The target was the MTH538 TIR-like domain from Flavobacteriales. The site was a mostly helical surface with some neighbouring strand and loop residues, and the binder was an antibody Fv.

Target sequence: MKYFVCYTIRDKEITFSLLQHYANFLKISGDVYIDLINNNSLDKQKRVFQELDQCDVLIIIETKNVYNSKWVELEINRALELKKEIVKISVKSILEKISNSNTFC

Starting Fv: VH: EVQLQQSGAELVRPGASVKLSCTTSGFSITDLYMHWVKQRPEQGLEWIGRLFPEEGDTKYDPKFQGKATITVDTSSNTAYLHLSSLTSEDTAVYYCDGLFLLPYGTYWGPGTSVTVSS VL: DIVMTQSPSSLTVTTGEKVTMTCKSSQSLLYKELDINLLTWYQQKPGQSPKLLIYWASKRASGVPDRFTGSGSGTDFTLSISGVQAEDLAVYYCQNRKGSVYTFGAGTKLELK

Computed backbone of the complex, before any changes:
Amino acid sequence: MKYFVCYTIRDKEITFSLLQHYANFLKISGDVYIDLINNNSLDKQKRVFQELDQCDVLIIIETKNVYNSKWVELEINRALELKKEIVKISVKSILEKISNSNTFC
Amino acid sequence: EVQLQQSGAELVRPGASVKLSCTTSGFSITDLYMHWVKQRPEQGLEWIGRLFPEEGDTKYDPKFQGKATITVDTSSNTAYLHLSSLTSEDTAVYYCDGLFLLPYGTYWGPGTSVTVSS
Amino acid sequence: DIVMTQSPSSLTVTTGEKVTMTCKSSQSLLYKELDINLLTWYQQKPGQSPKLLIYWASKRASGVPDRFTGSGSGTDFTLSISGVQAEDLAVYYCQNRKGSVYTFGAGTKLELK
């Protein structure tokens, strides 16, 4: 299972720490791609397309402005054209998953 | 600006085959999903199918299965539409349509006229 | 296949008027996971290739003037042009992008008096 995680840093609750912990959680069940810097650089666009085309699931961290990001819109449009599975998750749900995972270690 | 160029008009006999080309200029064809669209004279648009050149993934309208084949040569930045067993119903303009994902948009070639005449 | 039905088949208006045309799909185009409708509008001016106007039923493509507005959800969609200009003379097509076949409507032809 390969995950591609989609988010916007325009929302303050999206932090490097949150993304890193969520990536560690997801790595239990598969490979994870998170672009830790969301920018419009064309140099990164090719890498993003390659990882997105290879993923099984696009995960959207649903925050206030995520659907207003042109970068996120690009990722969504490509996943739709490739017929990839798209799922949404809230920051609250991520924090619950991280907390529960640590409880049994 | 994104530029798509299509091959010239074709006059062909029934039963023949034709191979239409669509060449990108100023960018790589691997950045696009290439769609092909048919428009018969004085009629609307019909979606034929698409190819994503980097993955080789194709999808066709079942009505064009066996009629149309979409291929790509990434080294020449050229997509192809092969039409076989031509009939008068294949007389149309054929557009290539490049789906460009940043910004999201479609960029259409000028079309290639195919006339099937006995 | 999802059948796309556009109406009216043609419209005649004067510049400055508001124009409304509809597109109906035989199946819902709503992508429930994201609450977006996978419907696209195109403009084809005489002698030209089609041009993208609207995607996701309501988002204007880059460079498309604010007078073009897409709306609707599920099976019923509308394209509106506020303050029609001479350059808007065209045929307008809707296209389904949800089904396995990306079917087009038959088009609505906009003519100016």

All structures and binding outcomes here were computed predictions, and none was measured in an assay. Numbering runs sequentially along each chain, without an antibody scheme. Binder residues are marked heavy or light, and all others belong to the target.

In the starting model, heavy Y33 lay against target E81 and L82, while heavy L99, L101, L102 and Y104 in CDR-H3 met target E81, F49, L74 and N77, respectively. CDR-L1 covered a hydrophobic patch of I60, L80 and I86. Light K59 formed a salt bridge with E73, and light R97 formed one with E81. Each design was built on the best one so far, which I call the parent sequence.

The first design was heavy E54Y/light Y102F, and versus the parent sequence it was predicted to be the weaker binder. Heavy E54 in CDR-H2 had sat near the like charge of D53, and light Y102 in CDR-L3 had grazed E81 and K83. Removing a repulsion sounds helpful, but the variant could not be placed reliably on the target, so its contacts offered no explanation.

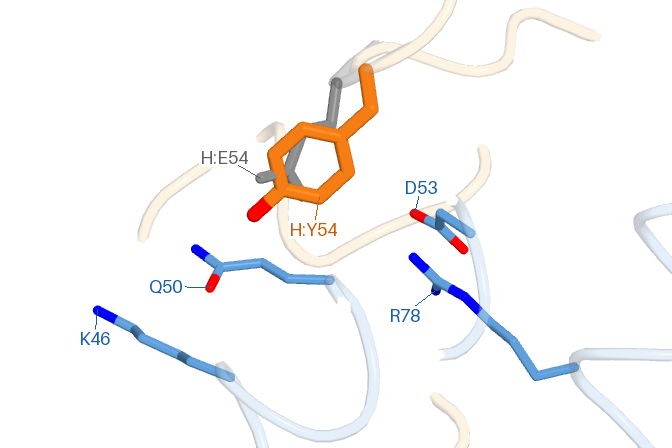
Heavy E54Y is shown with target K46, Q50, D53 and R78, with the old side chain gray, the new one orange and the target residues blue. These views use one predicted model apiece and draw its polar contacts as dashes; the discussion ignores those that don't recur across predictions.

Scoring of heavy E55H/light W56F placed its predicted binding about level with the parent sequence. Heavy E55 had made no lasting contact, whereas the histidine lay against D53 and hydrogen-bonded to it. Light W56 in CDR-L2 had covered E73, I76 and N77 and hydrogen-bonded to N77, but the smaller phenylalanine only brushed N77 and L80. Elsewhere, heavy E54 gained a salt bridge to R78 and light Y55 let go of E73. Heavy-chain gains plausibly offset light-chain losses, and neither replacement was kept.

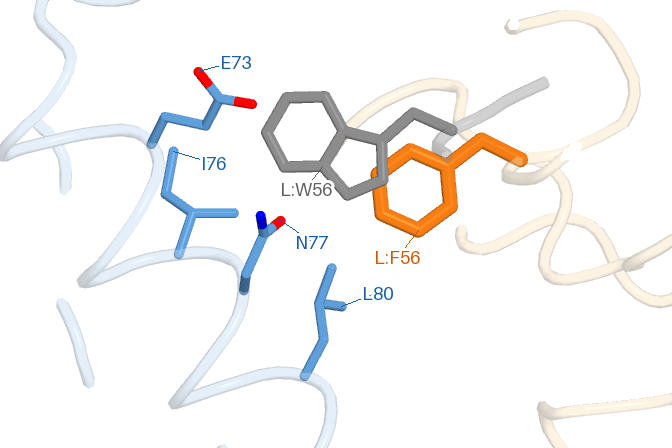
Light W56F is shown with target E73, I76, N77 and L80.

With heavy Y33N, predicted binding weakened sharply. The CDR-H1 tyrosine had rested on E81 and L82, and the asparagine variant had no dependable pose. A small polar amide probably could not replace the broad packing surface of an aromatic ring.

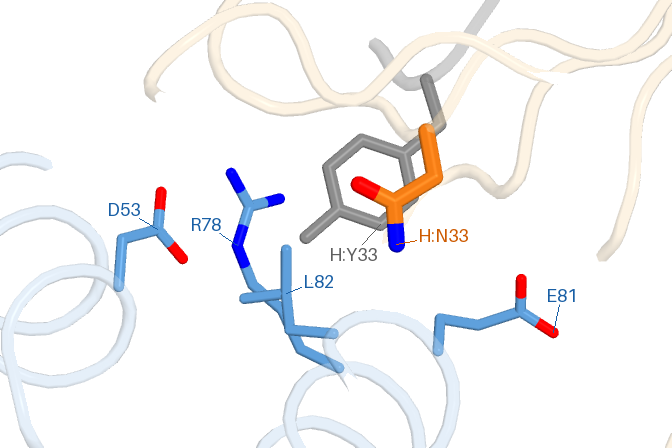
Heavy Y33N is shown with target D53, R78, E81 and L82.

Versus the parent sequence, light E33L was predicted to be the stronger binder. The CDR-L1 glutamate had offered only a backbone hydrogen bond to K88. Leucine kept that bond and added packing against I86 and K88 on the target strand. A nonpolar side chain likely suited both the isoleucine and the long hydrocarbon stem of the lysine. This design became the parent sequence.

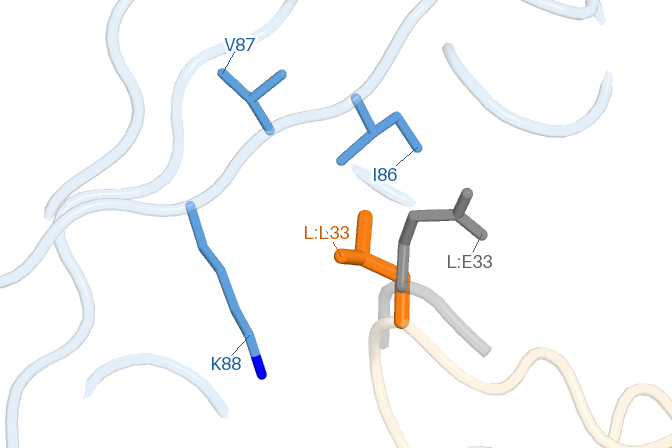
Light E33L is shown with target I86, V87 and K88.

Scoring of heavy L101K/light Y102F put its predicted binding far below the parent sequence. In that parent, heavy L101 only skimmed L74 and R78, and the lysine likewise only skimmed Q45 and L74, bringing a charge without forming a salt bridge. Light Y102 had been hydrogen-bonding to E81, whereas phenylalanine, lacking the hydroxyl, kept just the packing. Heavy D31 also lost its salt bridge to K46. Either replacement could have been responsible.

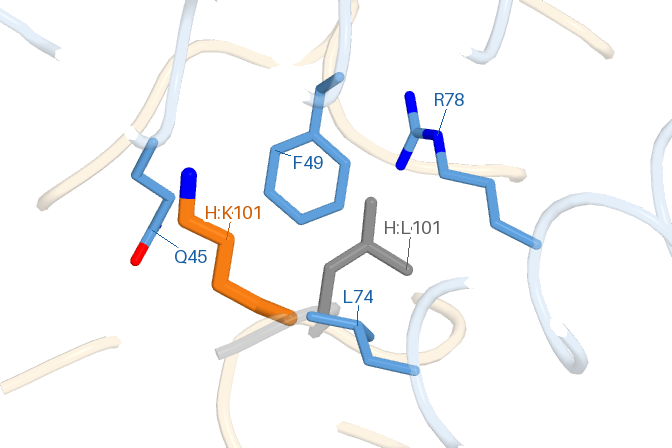
Heavy L101K is shown with target Q45, F49, L74 and R78.

With heavy L101Y/heavy Y104H, predicted binding held about steady. The new tyrosine exchanged the leucine's glancing contacts for packing and a hydrogen bond at E81. However, heavy Y104 had hydrogen-bonded to N77, while the histidine found no consistent partner, and heavy L102 came off L74. It looked like an even trade, and the parent sequence stayed as it was.

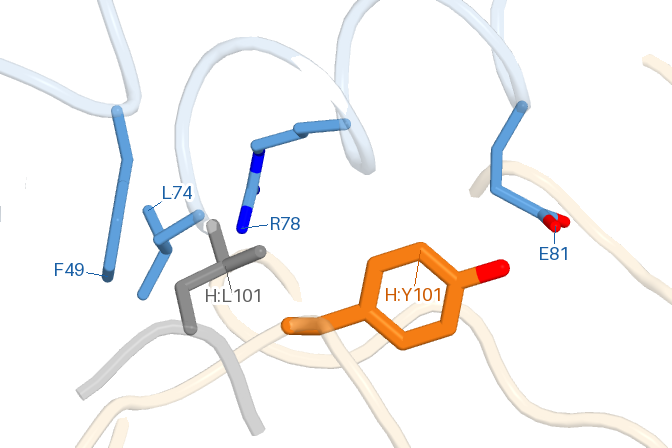
Heavy L101Y is shown with target F49, L74, R78 and E81.

Compared with the parent sequence, heavy Y33F/heavy L101G was predicted to be a much stronger binder. Heavy Y33 had hydrogen-bonded to D53 and R78 while resting on R78 and L82. Phenylalanine gave up those bonds and lay across R78, E81 and L82. The glycine made only faint contact with L74 and N77, but its neighbours engaged: heavy F100 settled on F49 and gained a backbone hydrogen bond to R78, and heavy L102 gained one to N77.

Glycine may have let CDR-H3 bend so that its main chain could reach the helix, although the two replacements were not tested separately. There were losses too, including heavy L102 packing against L74 and the hydrogen bond from light W56 to N77. Both replacements joined light E33L in the new parent sequence.

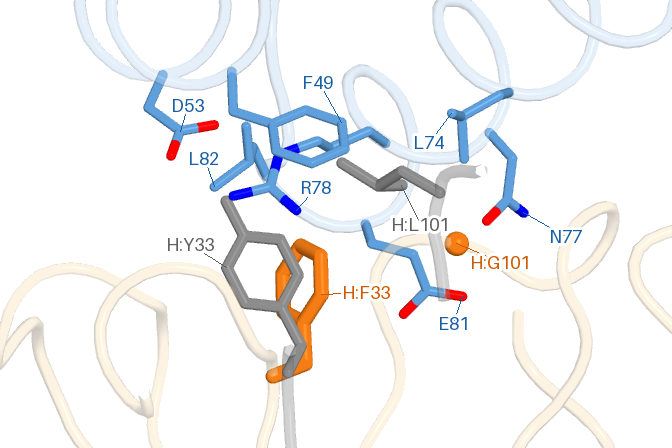
Heavy Y33F and heavy L101G are shown with target F49, D53, L74, N77, R78, E81 and L82.

Scoring of heavy G101D/light Y55N left its predicted binding far below the parent sequence. The glycine had sat lightly by L74 and N77, and light Y55, a framework residue, had hydrogen-bonded to E73. No trustworthy pose emerged for the variant. Aspartate would add charge and restrict the loop, and asparagine might fall short of E73, but both explanations remained guesses.

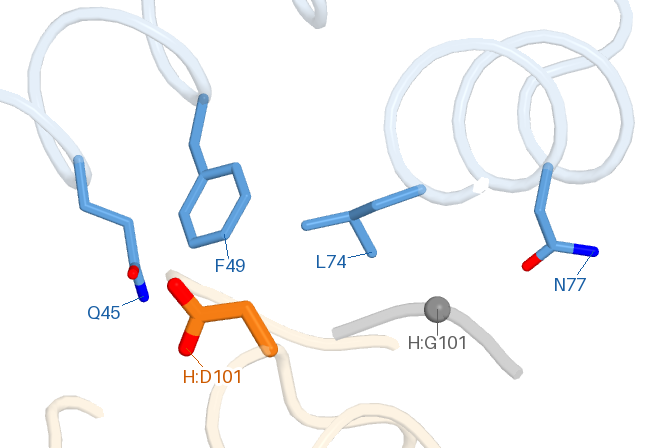
Heavy G101D is shown laid onto the earlier design's pose, with target Q45, F49, L74 and N77.

With heavy Y104I/light Y55L, modelled binding weakened greatly. In this parent, heavy Y104 spread over K70, W71 and L74, whereas isoleucine met E73 and L74. Leucine could not reproduce the hydrogen bond from light Y55 to E73 and only grazed E73 and N77. The backbone hydrogen bonds of heavy F100 and heavy L102 also disappeared. New packing of heavy L102 against W71, and relief of the repulsion between heavy E54 and target D53, apparently did not compensate.

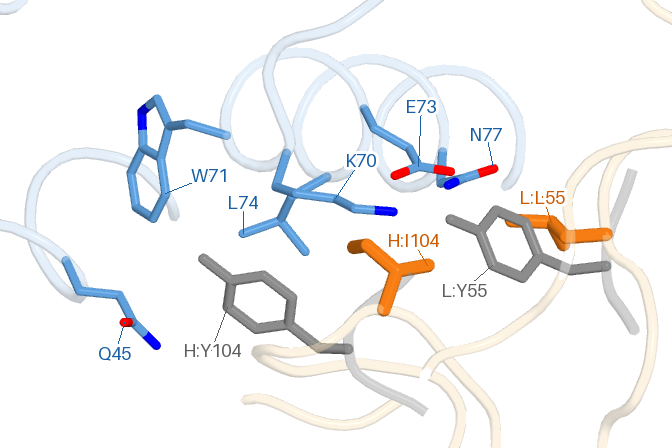
Heavy Y104I and light Y55L are shown with target Q45, K70, W71, E73, L74 and N77.

Versus the parent sequence, heavy T58I was expected to be a much weaker binder. Neither side chain at this CDR-H2 position held a contact with the target, so direct interactions did not explain the result. Heavy P103 lost its packing against E73, L74 and N77, while heavy R50 and light Y55 found new hydrogen bonds. That suggested an indirect shift in how the Fv sat.

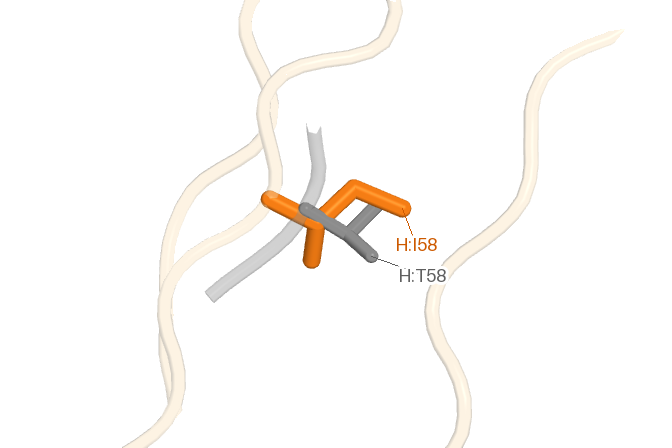
Heavy T58I is shown with no target residue close enough to be drawn.

Scoring of heavy P103G/heavy Y104S placed its computed binding far below the parent sequence. The proline had lain against E73, L74 and N77, and the tyrosine against K70, W71 and L74. Neither glycine nor serine maintained any contact, and new light-chain interactions did not make up the difference. Removing both rings probably cost packing surface as well as the stiffness that proline gives a loop.

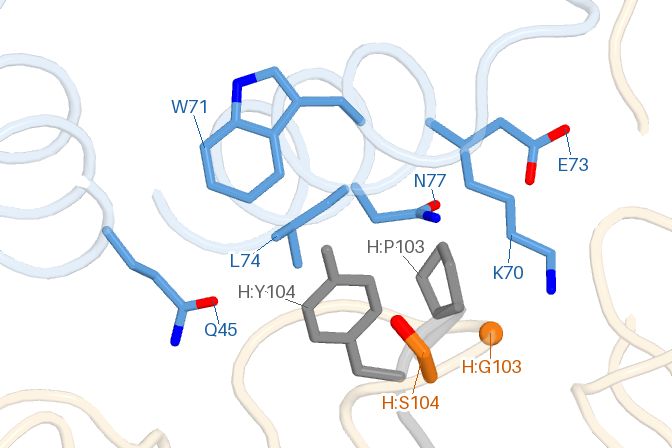
Heavy P103G and heavy Y104S are shown with target Q45, K70, W71, E73, L74 and N77.

With heavy D31E/heavy P103K, predicted binding fell steeply. Heavy D31 in CDR-H1 had formed a salt bridge with K46. The longer glutamate hydrogen-bonded to Q45 instead, while preserving the F49 packing and the backbone bond to R78. Lysine kept none of the proline's contacts and formed no steady pairing with acidic E73. The backbone bonds of heavy F100 and heavy L102 were lost again, and the blame could not be divided between the replacements.

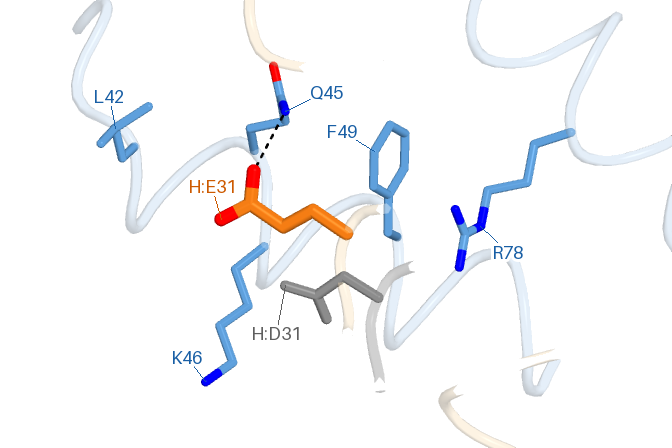
Heavy D31E is shown with target L42, Q45, K46, F49 and R78.

Next to the parent sequence, heavy T30V/light Y31L was predicted to bind much more weakly. Locally little changed, since valine brushed K46 as threonine had, and leucine rested on L80 as tyrosine had. Those contacts did not account for the drop. Farther away, heavy P103 came off E73 and L74 and heavy Y104 came off W71, so the cost may have been paid in CDR-H3.

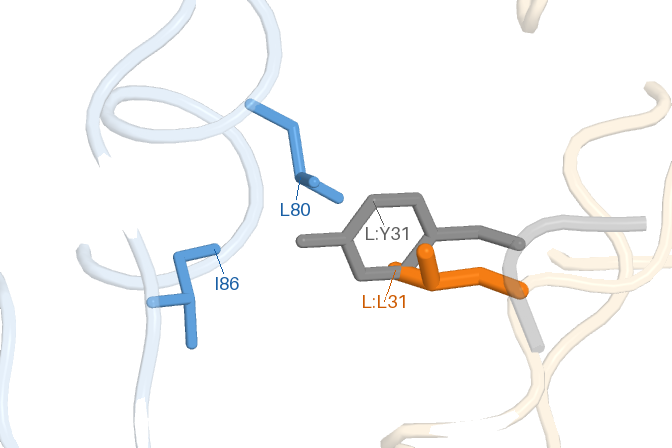
Light Y31L is shown with target L80 and I86.

Scoring of heavy S28G/light L34F put its expected binding far below the parent sequence. The glycine lost the serine's marginal contact with K46. Light L34 had nestled against I60, Y67 and K88, and phenylalanine reached all of these plus I76 and I86. Meanwhile, heavy P103 lost N77 and heavy Y104 lost K70. The larger ring may have nudged the Fv out of position, or the glycine may have loosened CDR-H1.

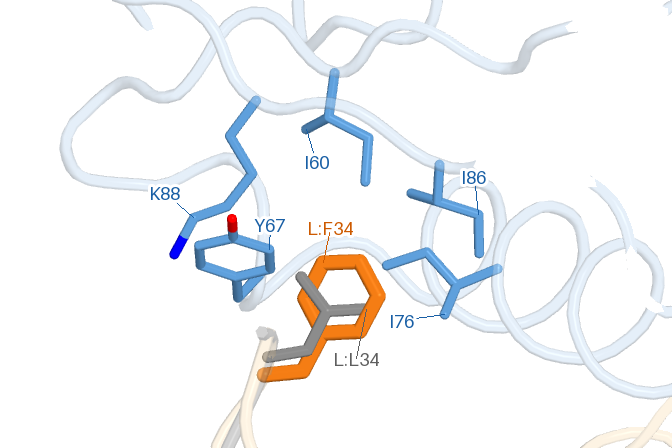
Light L34F is shown with target I60, Y67, I76, I86 and K88.

With heavy Y104P, modelled binding weakened severely. Proline retained none of the tyrosine's contacts with K70, W71 and L74. In addition, heavy L102 lost both its packing and its backbone bond at N77, and heavy P103 left E73. This single replacement showed that the position mattered in this parent, probably through the lost aromatic surface, the constraint of consecutive prolines, or both.

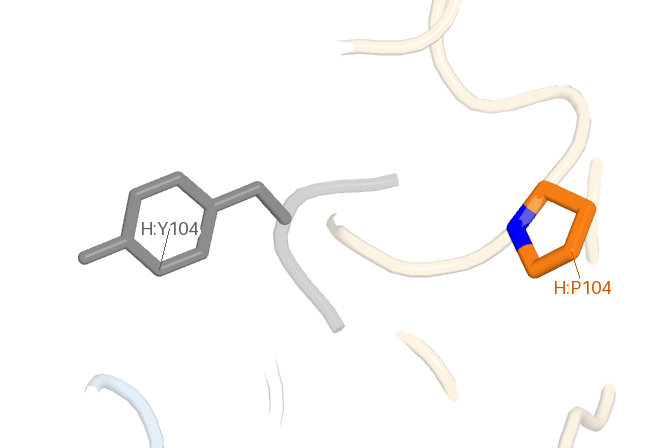
Heavy Y104P is shown with the old binder laid onto the new pose and no target residue close enough to be drawn.

Versus the parent sequence, light L33T was predicted to be the weaker binder. Threonine preserved the backbone hydrogen bond to K88 but lost the leucine's packing against I86 and K88. Glutamate, leucine and threonine all made that backbone bond, so leucine's advantage most likely came from its nonpolar reach.

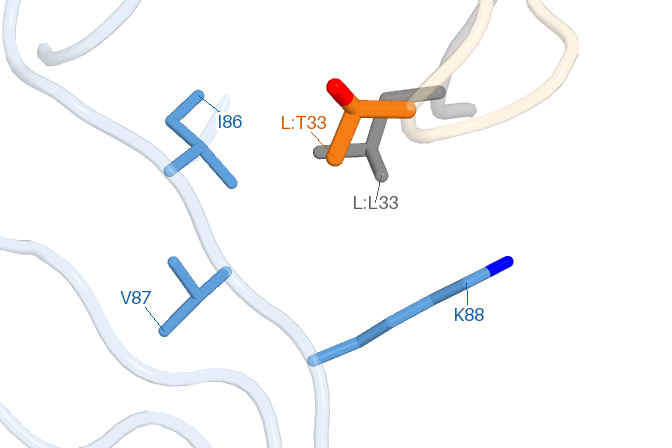
Light L33T is shown with target I86, V87 and K88.

Scoring of heavy P103W placed its predicted binding far below the parent sequence. Where proline had fitted against E73, L74 and N77, tryptophan lay on K70, W71 and L74, the patch used by heavy Y104. That tyrosine lost K70, and heavy F100 and heavy L102 lost their backbone bonds. Since designs with glycine or lysine here had also fared badly, proline's compact, rigid shape seemed to count for more than bulk.

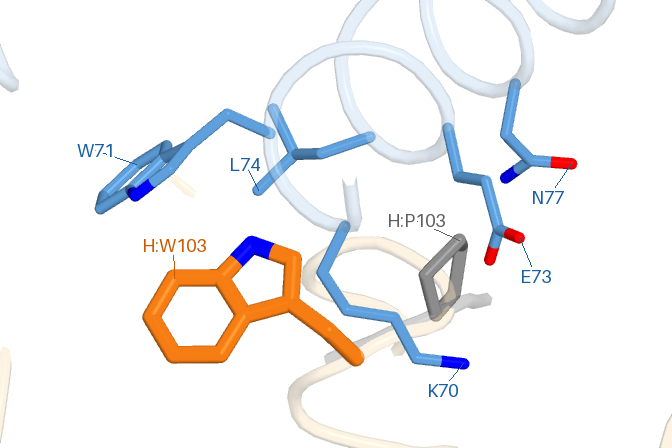
Heavy P103W is shown with target K70, W71, E73, L74 and N77.

The best design overall was heavy Y33F/heavy L101G/light E33L. It was predicted to bind far better than the starting Fv, and its interface was modelled with confidence.

Its sequence: VH: EVQLQQSGAELVRPGASVKLSCTTSGFSITDLFMHWVKQRPEQGLEWIGRLFPEEGDTKYDPKFQGKATITVDTSSNTAYLHLSSLTSEDTAVYYCDGLFGLPYGTYWGPGTSVTVSS VL: DIVMTQSPSSLTVTTGEKVTMTCKSSQSLLYKLLDINLLTWYQQKPGQSPKLLIYWASKRASGVPDRFTGSGSGTDFTLSISGVQAEDLAVYYCQNRKGSVYTFGAGTKLELK

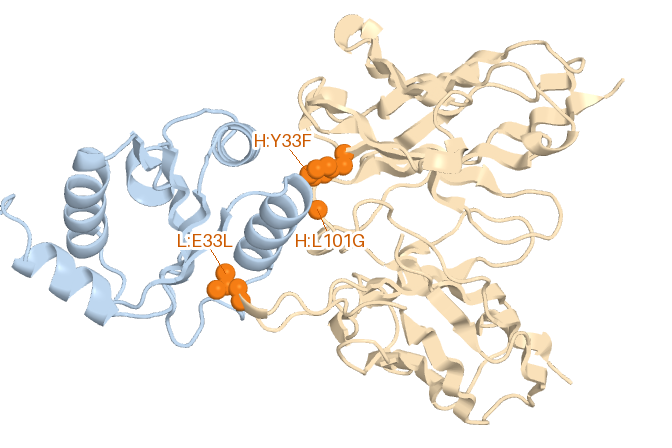
The whole final complex is shown with the target pale blue, the binder pale orange and the side chains that differ from the start as orange spheres.

Against this target, the predictions favored a CDR-H3 lying close along the helix from K70 to R78. That meant glycine at heavy 101, proline at heavy 103 and tyrosine at heavy 104, with heavy F100 on F49 and backbone hydrogen bonds to N77 and R78. They also favored an aromatic ring at heavy 33 over R78, E81 and L82, and a nonpolar leucine at light 33 against I86 and K88. Only that leucine was shown to help on its own, because heavy F33 and heavy G101 arrived together.

Around this core, the favored design packed light Y31 on L80, light L34 on I60 and Y67, and light W56 on the helix around I76. It matched target K46 with acidic heavy D31, and gave E73 and E81 each a basic partner and a tyrosine hydroxyl: light K59 and light Y55 for E73, light R97 and light Y102 for E81.

The predictions argued against a small polar residue at heavy 33 or light 33, against replacing heavy P103, and against removing the aromatic ring of heavy Y104 once it covered W71. On the weaker evidence of paired replacements, they also disfavored charge at heavy 101 and loss of the tyrosines at light 55 and light 102. Extra local contacts were no guarantee of better predicted binding, and even a replacement away from the interface, heavy T58I, could unseat CDR-H3.